Design review of a minibinder against a Caudoviricetes nucleotide modification associated domain-containing protein

Target sequence: MNDAQKHEKIIEEIHDMFIKKNADYGNSFEKSLDEWGLIVSAMRVQEKLDRVKTSLKHELKVKDESVEDSFLDIANYAIMTVMWLRKEKEKKEESMTYEEYEANLDKKATDERILWK

Starting binder sequence: HLDLSEEELSALLKKVQEEEPTSEEEAQAITEEVLTEVAKENGMDVEDPDLKEYIKSQAKDFAKILIEWLEAIKENQ

The predicted pose of the binder on its target:
């Protein structure tokens, strides 16, 4: 299996994780993003990075959660965050007047309101 | 044991919004207070030394990240 095929297979695993978690938990992450903004994503990613840091310090290979699992969670959070950012951009564009839309064409999608509500 | 519950994260962000901490020391104190209160509300023994050490360690780690993000947001306002 080449690198492109390996990458694609991991993407499929992440998609399956998303489907399962969404069915089990009702997309609580999106609800938190809607309420608080992008800081939620930063905190959740940091939690997983701290778990990786702990695993490296202790070298406990038999823990319930692995370094791989932590990075899979980070990747899923990142994808869900992009999904949320695109949803927020679409909402903003739908609510704009034509003149406001033209004035904002060069702006980034990540203004302060998206980062922290 | 490292991950904040949804209850903990929500309570933390609400208190941060209200108190607007500007230093790691302030952010750590707020986080310790929130985590202790949530633990108490969930029937945990908040006088347990292992729980106190866990809360202090977790609060220290999150205070650094929280302040960095709050500062970045304020510089763009």
């Amino acid at each position: 299996m080449n690198d492109a095929q390996k990458h694609e297979k991991i993407i499929e695993e992440i998609h399956d994780m998303f489907i399962k978690k969404n069915a089990d938990y009702g997309n609580s992450f999106e609800k938190s993003l809607d309420e608080w903004g992008l800081i939620v994503s930063a905190m959740r990613v940091q939690e997983k990075l701290d778990r990786v840091k702990t695993s490296l310090k202790h070298e406990l290979k038999v823990k319930d959660e692995s370094v791989e699992d932590s990075f899979l969670d980070i990747a899923n959070y990142a994808i869900m965050t992009v999904m949320w950012l695109r949803k927020e951009k679409e909402k903003k564009e739908e609510s704009m007047t034509y003149e406001e839309y033209e004035a904002n064409l060069d702006k980034k999608a990540t203004d302060e309101r998206i980062l922290w509500k | 044991h490292l991950d904040l519950s949804e209850e903990e994260l929500s309570a933390l962000l609400k208190k941060v919004q209200e108190e607007e901490p500007t230093s790691e020391e302030e952010a750590q104190a707020i986080t310790e207070e929130v985590l202790t209160e949530v633990a108490k509300e969930n029937g945990m023994d908040v006088e347990d030394p292992d729980l106190k050490e866990y809360i202090k360690s977790q609060a220290k780690d999150f205070a650094k990240i929280l302040i960095e993000w709050l500062e970045a947001i304020k510089e763009n306002q």

All structures and binding effects here were computed rather than measured, and could be mistaken.

1. On the matter of L2R and Q58R, predicted binding improved. Binder loop residue 2 went from grazing target E47 to grazing target R51, position 58 in helix 3 had no steady contact before or after, and binder I73 gained packing against target I39. These contacts did not explain the gain or single out either substitution. The variant became the template, the best design so far and the basis for further substitutions.

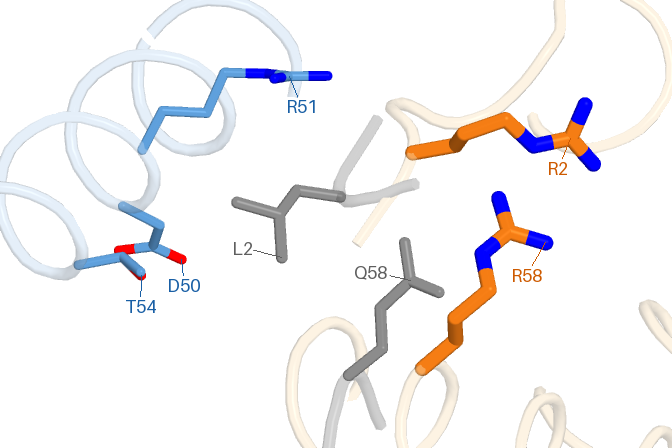
L2R and Q58R near target D50, R51 and T54, with old side chains gray, new ones orange and target residues blue. Throughout, dashed lines are the polar contacts of just the one model drawn; the text counts only contacts that most of the models share.

2. When H1N was assessed, the binder outperformed the template in the prediction. The N-terminal histidine had only brushed target R51, whereas asparagine formed a hydrogen bond with it. That bond plausibly outweighed the loss of binder I73's packing on target I39. N1 was carried forward.

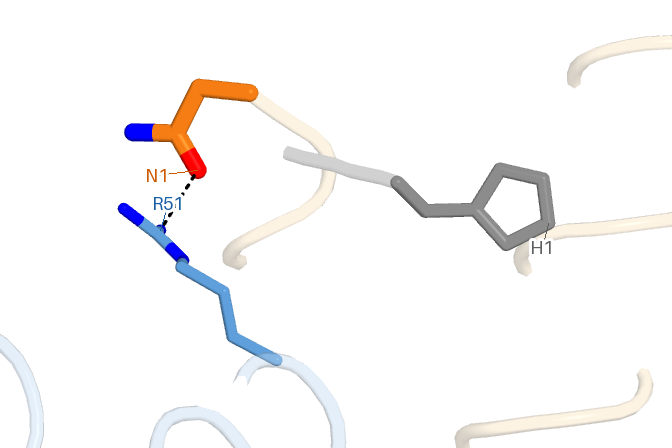
H1N beside target R51, with the old binder laid onto the new pose.

3. Put simply, E20Q was predicted to leave the binder sticking about as before. Neither side chain at this loop position made steady contact with the target. Binder L13, V16 and I73 lost packing on target L115 or W116, suggesting that those contacts mattered little. The template was kept.

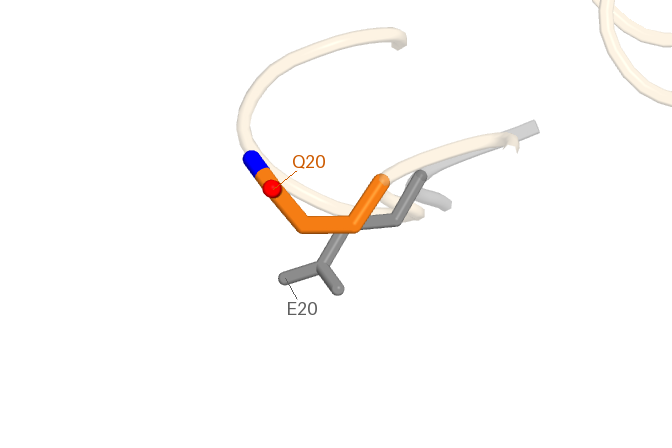
E20Q, with no target residue close enough to be drawn.

4. D3N with L12K: a far worse predicted binder. No reliable pose emerged. In the template, loop residue D3 formed salt bridges with target K48 and R51 despite lying against the like-charged E47, while L12 in helix 1 skimmed target M43. Neutralizing D3 may have removed an anchor, but a lysine near the hydrophobic M43 could also have contributed. Both were discarded.

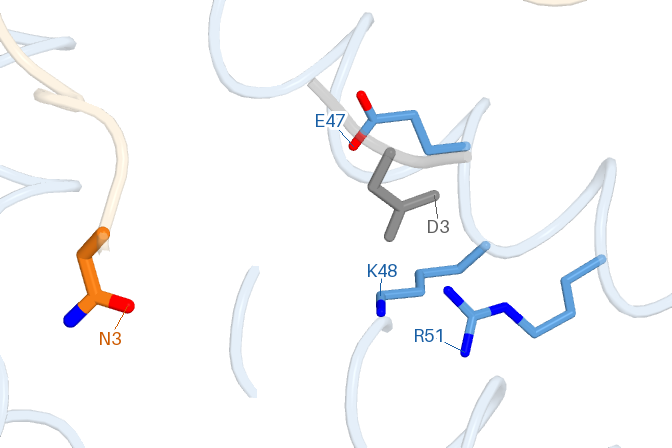
D3N near target E47, K48 and R51, with the variant laid onto the earlier design's pose.

5. As for L13M, predicted binding was essentially unaffected. Leucine in helix 1 had rested against target W36, I39 and W116; methionine kept W36 and reached M43 instead, while binder I73 regained target I39. One hydrophobic side chain apparently served as well as the other, and L13 stayed.

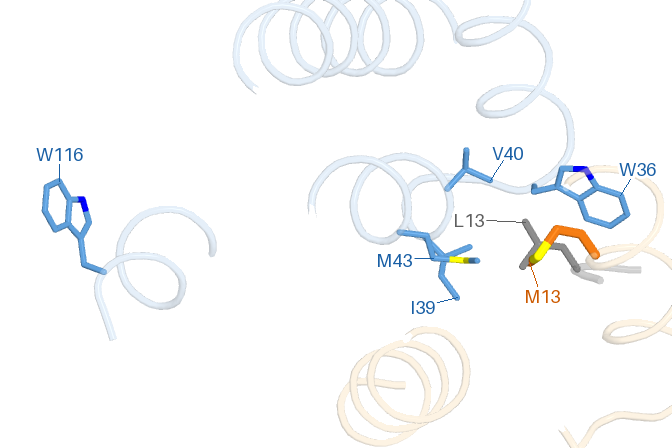
L13M among target W36, I39, V40, M43 and W116.

6. Assessed together, F62L and L70F performed much like the template in the prediction. In helix 3, position 62 exchanged packing on target E47 for M43, and position 70 kept target I39 but lost W116. Both positions remained hydrophobic, which may explain the tolerance, although opposing effects could have cancelled. Neither was adopted.

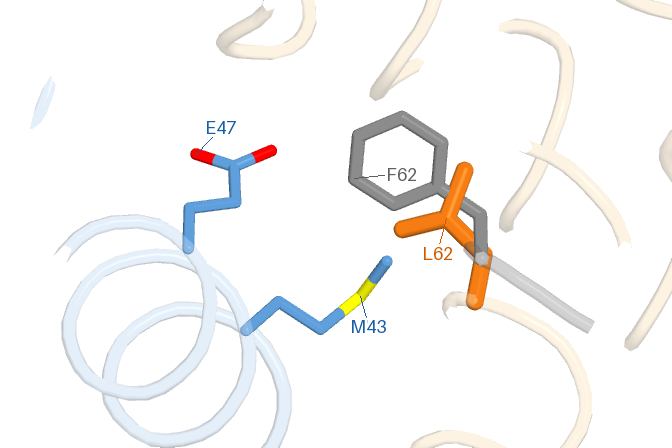
F62L beside target M43 and E47.

7. In short, L4A with L9Q was predicted to make the binder stick far less tightly. The backbone of loop residue L4 had hydrogen-bonded to target R44 and E47, but alanine held no steady contact. Q9 in helix 1 retained leucine's packing on target M43 and added a hydrogen bond to R44, yet the pose shifted and binder D3 lost its salt bridge to target K48. The leucines may have positioned the loop, though their roles were not separated. The template stood.

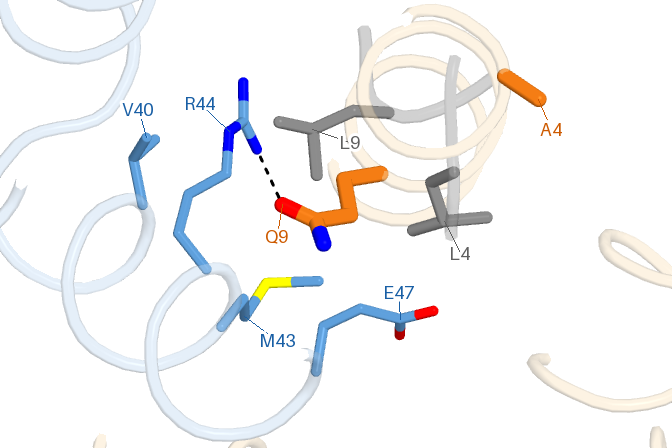
L4A and L9Q near target V40, M43, R44 and E47.

8. S5D with Q17I: a worse predicted binder. Loop position 5 remained at the fringe of target R44, so the new negative charge found no salt bridge. Position 17 in helix 1 lay against target W36 either way. Elsewhere, binder D61 came near the like-charged target D50 and some packing on target W116 was lost, but the contacts offered no clear cause. The pair was dropped.

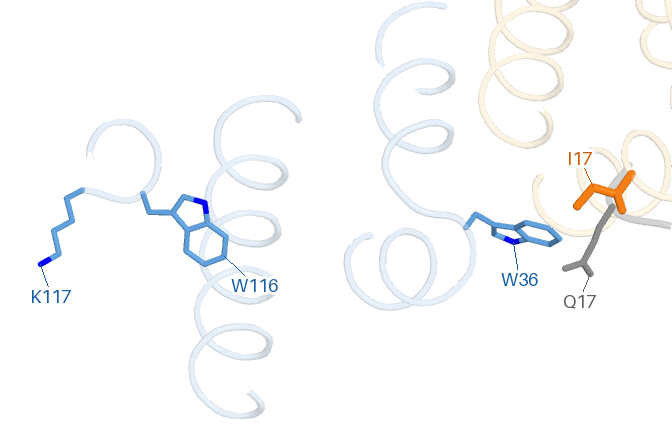
Q17I near target W36, W116 and K117.

9. On the matter of S57E, predicted binding improved greatly. Serine in helix 3 had made no steady contact, whereas the longer, negatively charged glutamate formed a salt bridge with target K57. Binder R58 now paired with target E47, binder S10 hydrogen-bonded to target W36, and the N1 backbone bonded to target R51. The new charge pair seemed to settle the wider interface, despite lost packing on target W116. This variant became the template.

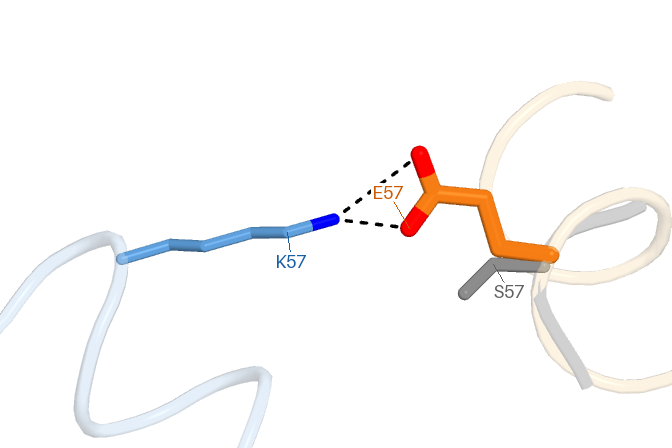
S57E beside target K57, with the old binder laid onto the new pose.

10. Assessed as a pair, E6T and Y54N fell far below the template in the prediction. E6 in helix 1 had packed against target S28, hydrogen-bonded to S32 and formed a salt bridge with R44; the short, neutral threonine only grazed them. Binder position 54 in helix 3 lost its light touch on target T54. The pose moved and binder E57 lost its salt bridge. Either substitution could have been responsible, and neither was kept.

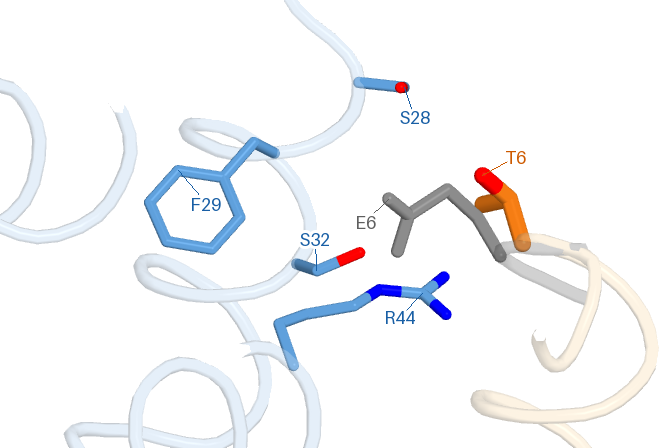
E6T near target S28, F29, S32 and R44.

11. Put simply, E6M with L13M was expected to make the binder hold far less tightly. M6 still lay against target S28 but, being nonpolar, lost the bonds to S32 and R44. M13 kept target W36 and I39 and added V40. Because L13M alone had been neutral on an earlier template, E6M was the likelier cause. The template was unchanged.

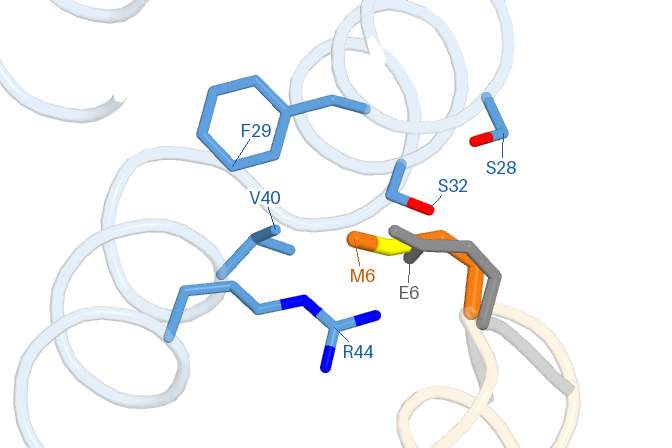
E6M near target S28, F29, S32, V40 and R44.

12. E6D: a far worse predicted binder. Aspartate preserved the salt bridge with target R44 but lost S28 and S32. The pose shifted, breaking the bonds from binder N1, S10 and E57. Charge alone thus appeared insufficient, and glutamate's extra methylene probably let it reach R44 and S32 together. E6 was retained.

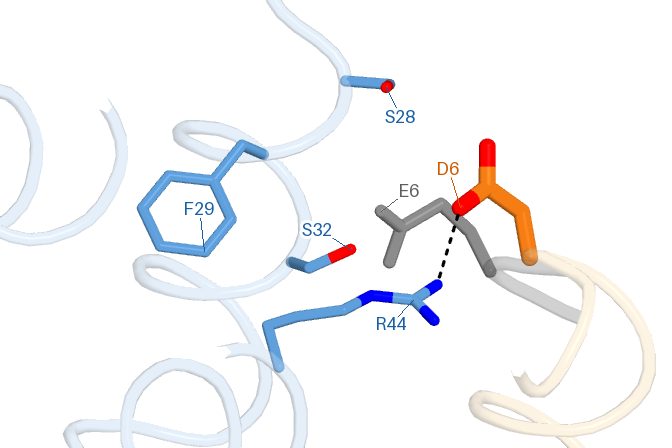
E6D near target S28, F29, S32 and R44.

13. With Y54H, predicted binding suffered badly. Binder Y54 had only brushed target T54, and histidine made no steady contact, yet the pose changed and binder E57 and R58 lost their salt bridges. So faint a contact could not explain this; the larger ring may have supported the placement of helix 3. Y54 stayed.

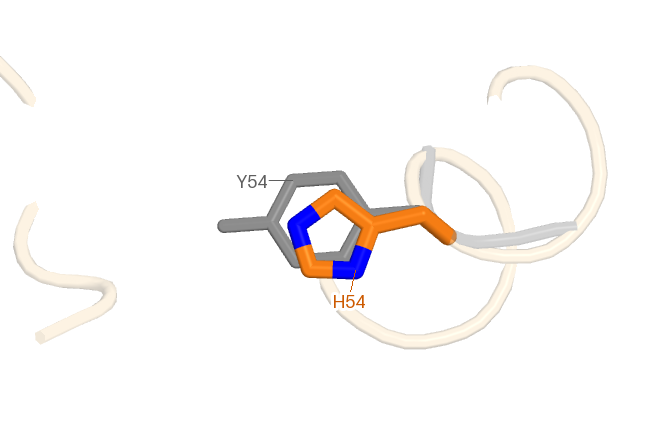
Y54H, with the old binder laid onto the new pose and no target residue close enough to be drawn.

14. When R58E was assessed, the binder greatly underperformed the template in the prediction. Arginine had formed a salt bridge with target E47, while glutamate held no steady contact, plausibly because it was repelled. The pose shifted, and neighboring binder E57 also lost target K57. R58 was kept.

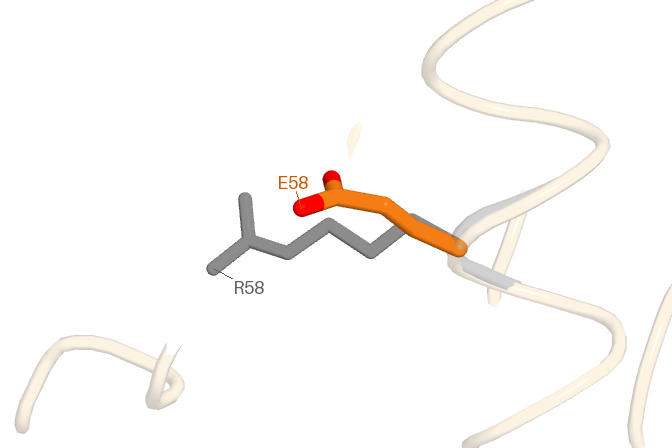
R58E, with the old binder laid onto the new pose and no target residue close enough to be drawn.

15. In short, S10H was predicted to leave the binder holding about as tightly as before. Serine in helix 1 had hydrogen-bonded to target W36; histidine bonded to target S32 instead and packed against both. One polar contact seemingly replaced another, and the template remained.

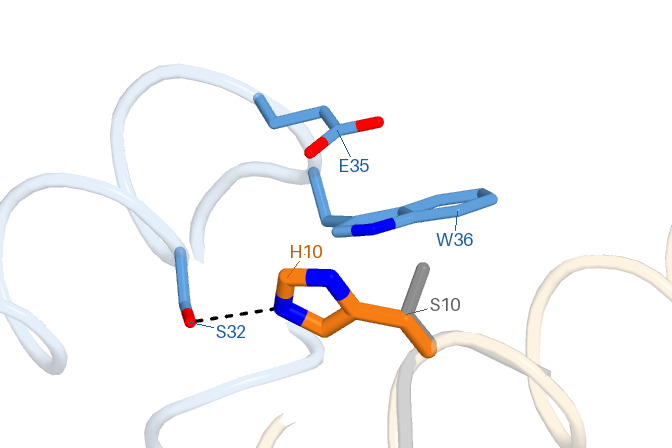
S10H near target S32, E35 and W36.

16. S10V: a far worse predicted binder. Valine, whose side chain cannot hydrogen-bond, scarcely reached target W36. The pose moved, and binder E57 and R58 lost their salt bridges. Together with S10H, this suggested that polarity mattered more here than small size. The substitution was rejected.

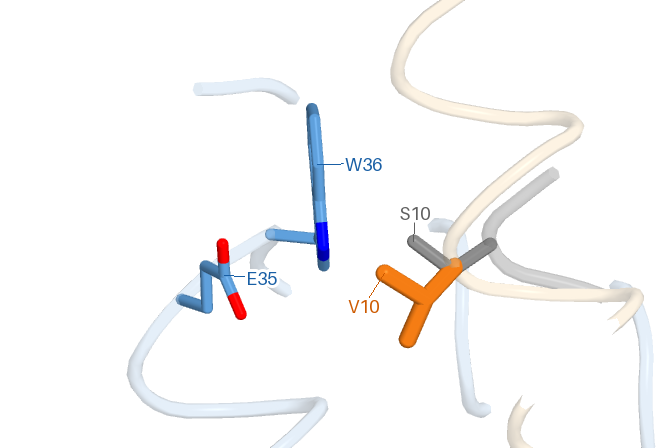
S10V near target E35 and W36.

17. On the matter of K14R and D61N, predicted binding was largely unaffected. R14 in helix 1 kept lysine's packing on target W36 and added a salt bridge to target E35. N61 in helix 3 stayed against target Q46 and replaced a like-charge approach to D50 with a hydrogen bond, but gave up the salt bridge to K53. Gains and losses may have balanced, and neither was carried forward.

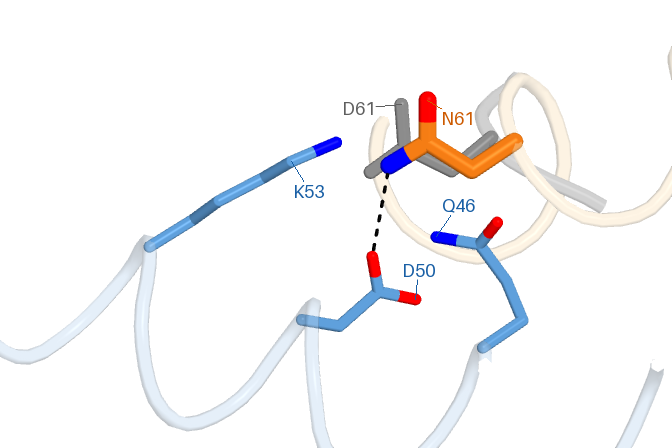
D61N near target Q46, D50 and K53.

The best design overall was variant 9, carrying H1N, L2R, S57E and Q58R. It was predicted to bind far better than the starting binder, with a confidently modelled interface.

Final binder sequence: NRDLSEEELSALLKKVQEEEPTSEEEAQAITEEVLTEVAKENGMDVEDPDLKEYIKERAKDFAKILIEWLEAIKENQ

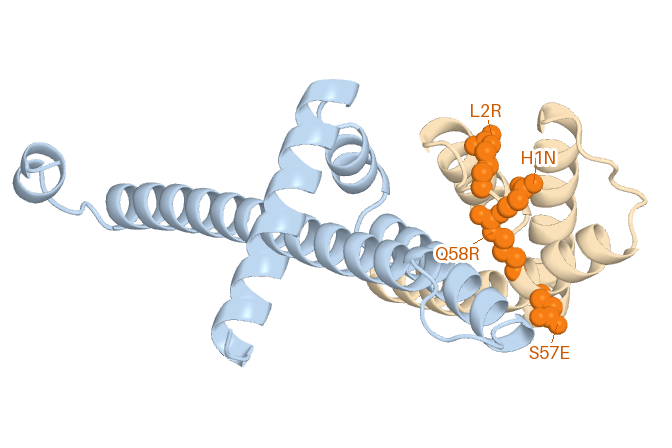
The final complex, with the target pale blue, the binder pale orange and side chains that differ from the start as orange spheres.

The predictions favored a hydrophobic center held in place by polar contacts. Binder L9, L13, F62, I65, L66 and W69 covered the target patch formed by W36, I39, V40, A42 and M43, and the hydrophobic exchanges tried at 13, 62 and 70 were tolerated. Contacts with target L115 and W116 appeared dispensable.

Around that center, the predictions favored glutamate at binder position 6 for target S32 and R44, glutamate at 57 for target K57, and arginine at 58 for target E47. They also favored asparagine at 1 for target R51, a hydrogen-bonding side chain at 10, and tyrosine at 54. Keeping binder D3 against target K48 and R51, along with L4 and L9, looked prudent, although these were only changed in pairs. The substitutions to avoid were those that shortened or neutralized E6, reversed the charge at 58, made position 10 nonpolar or put a smaller residue at 54.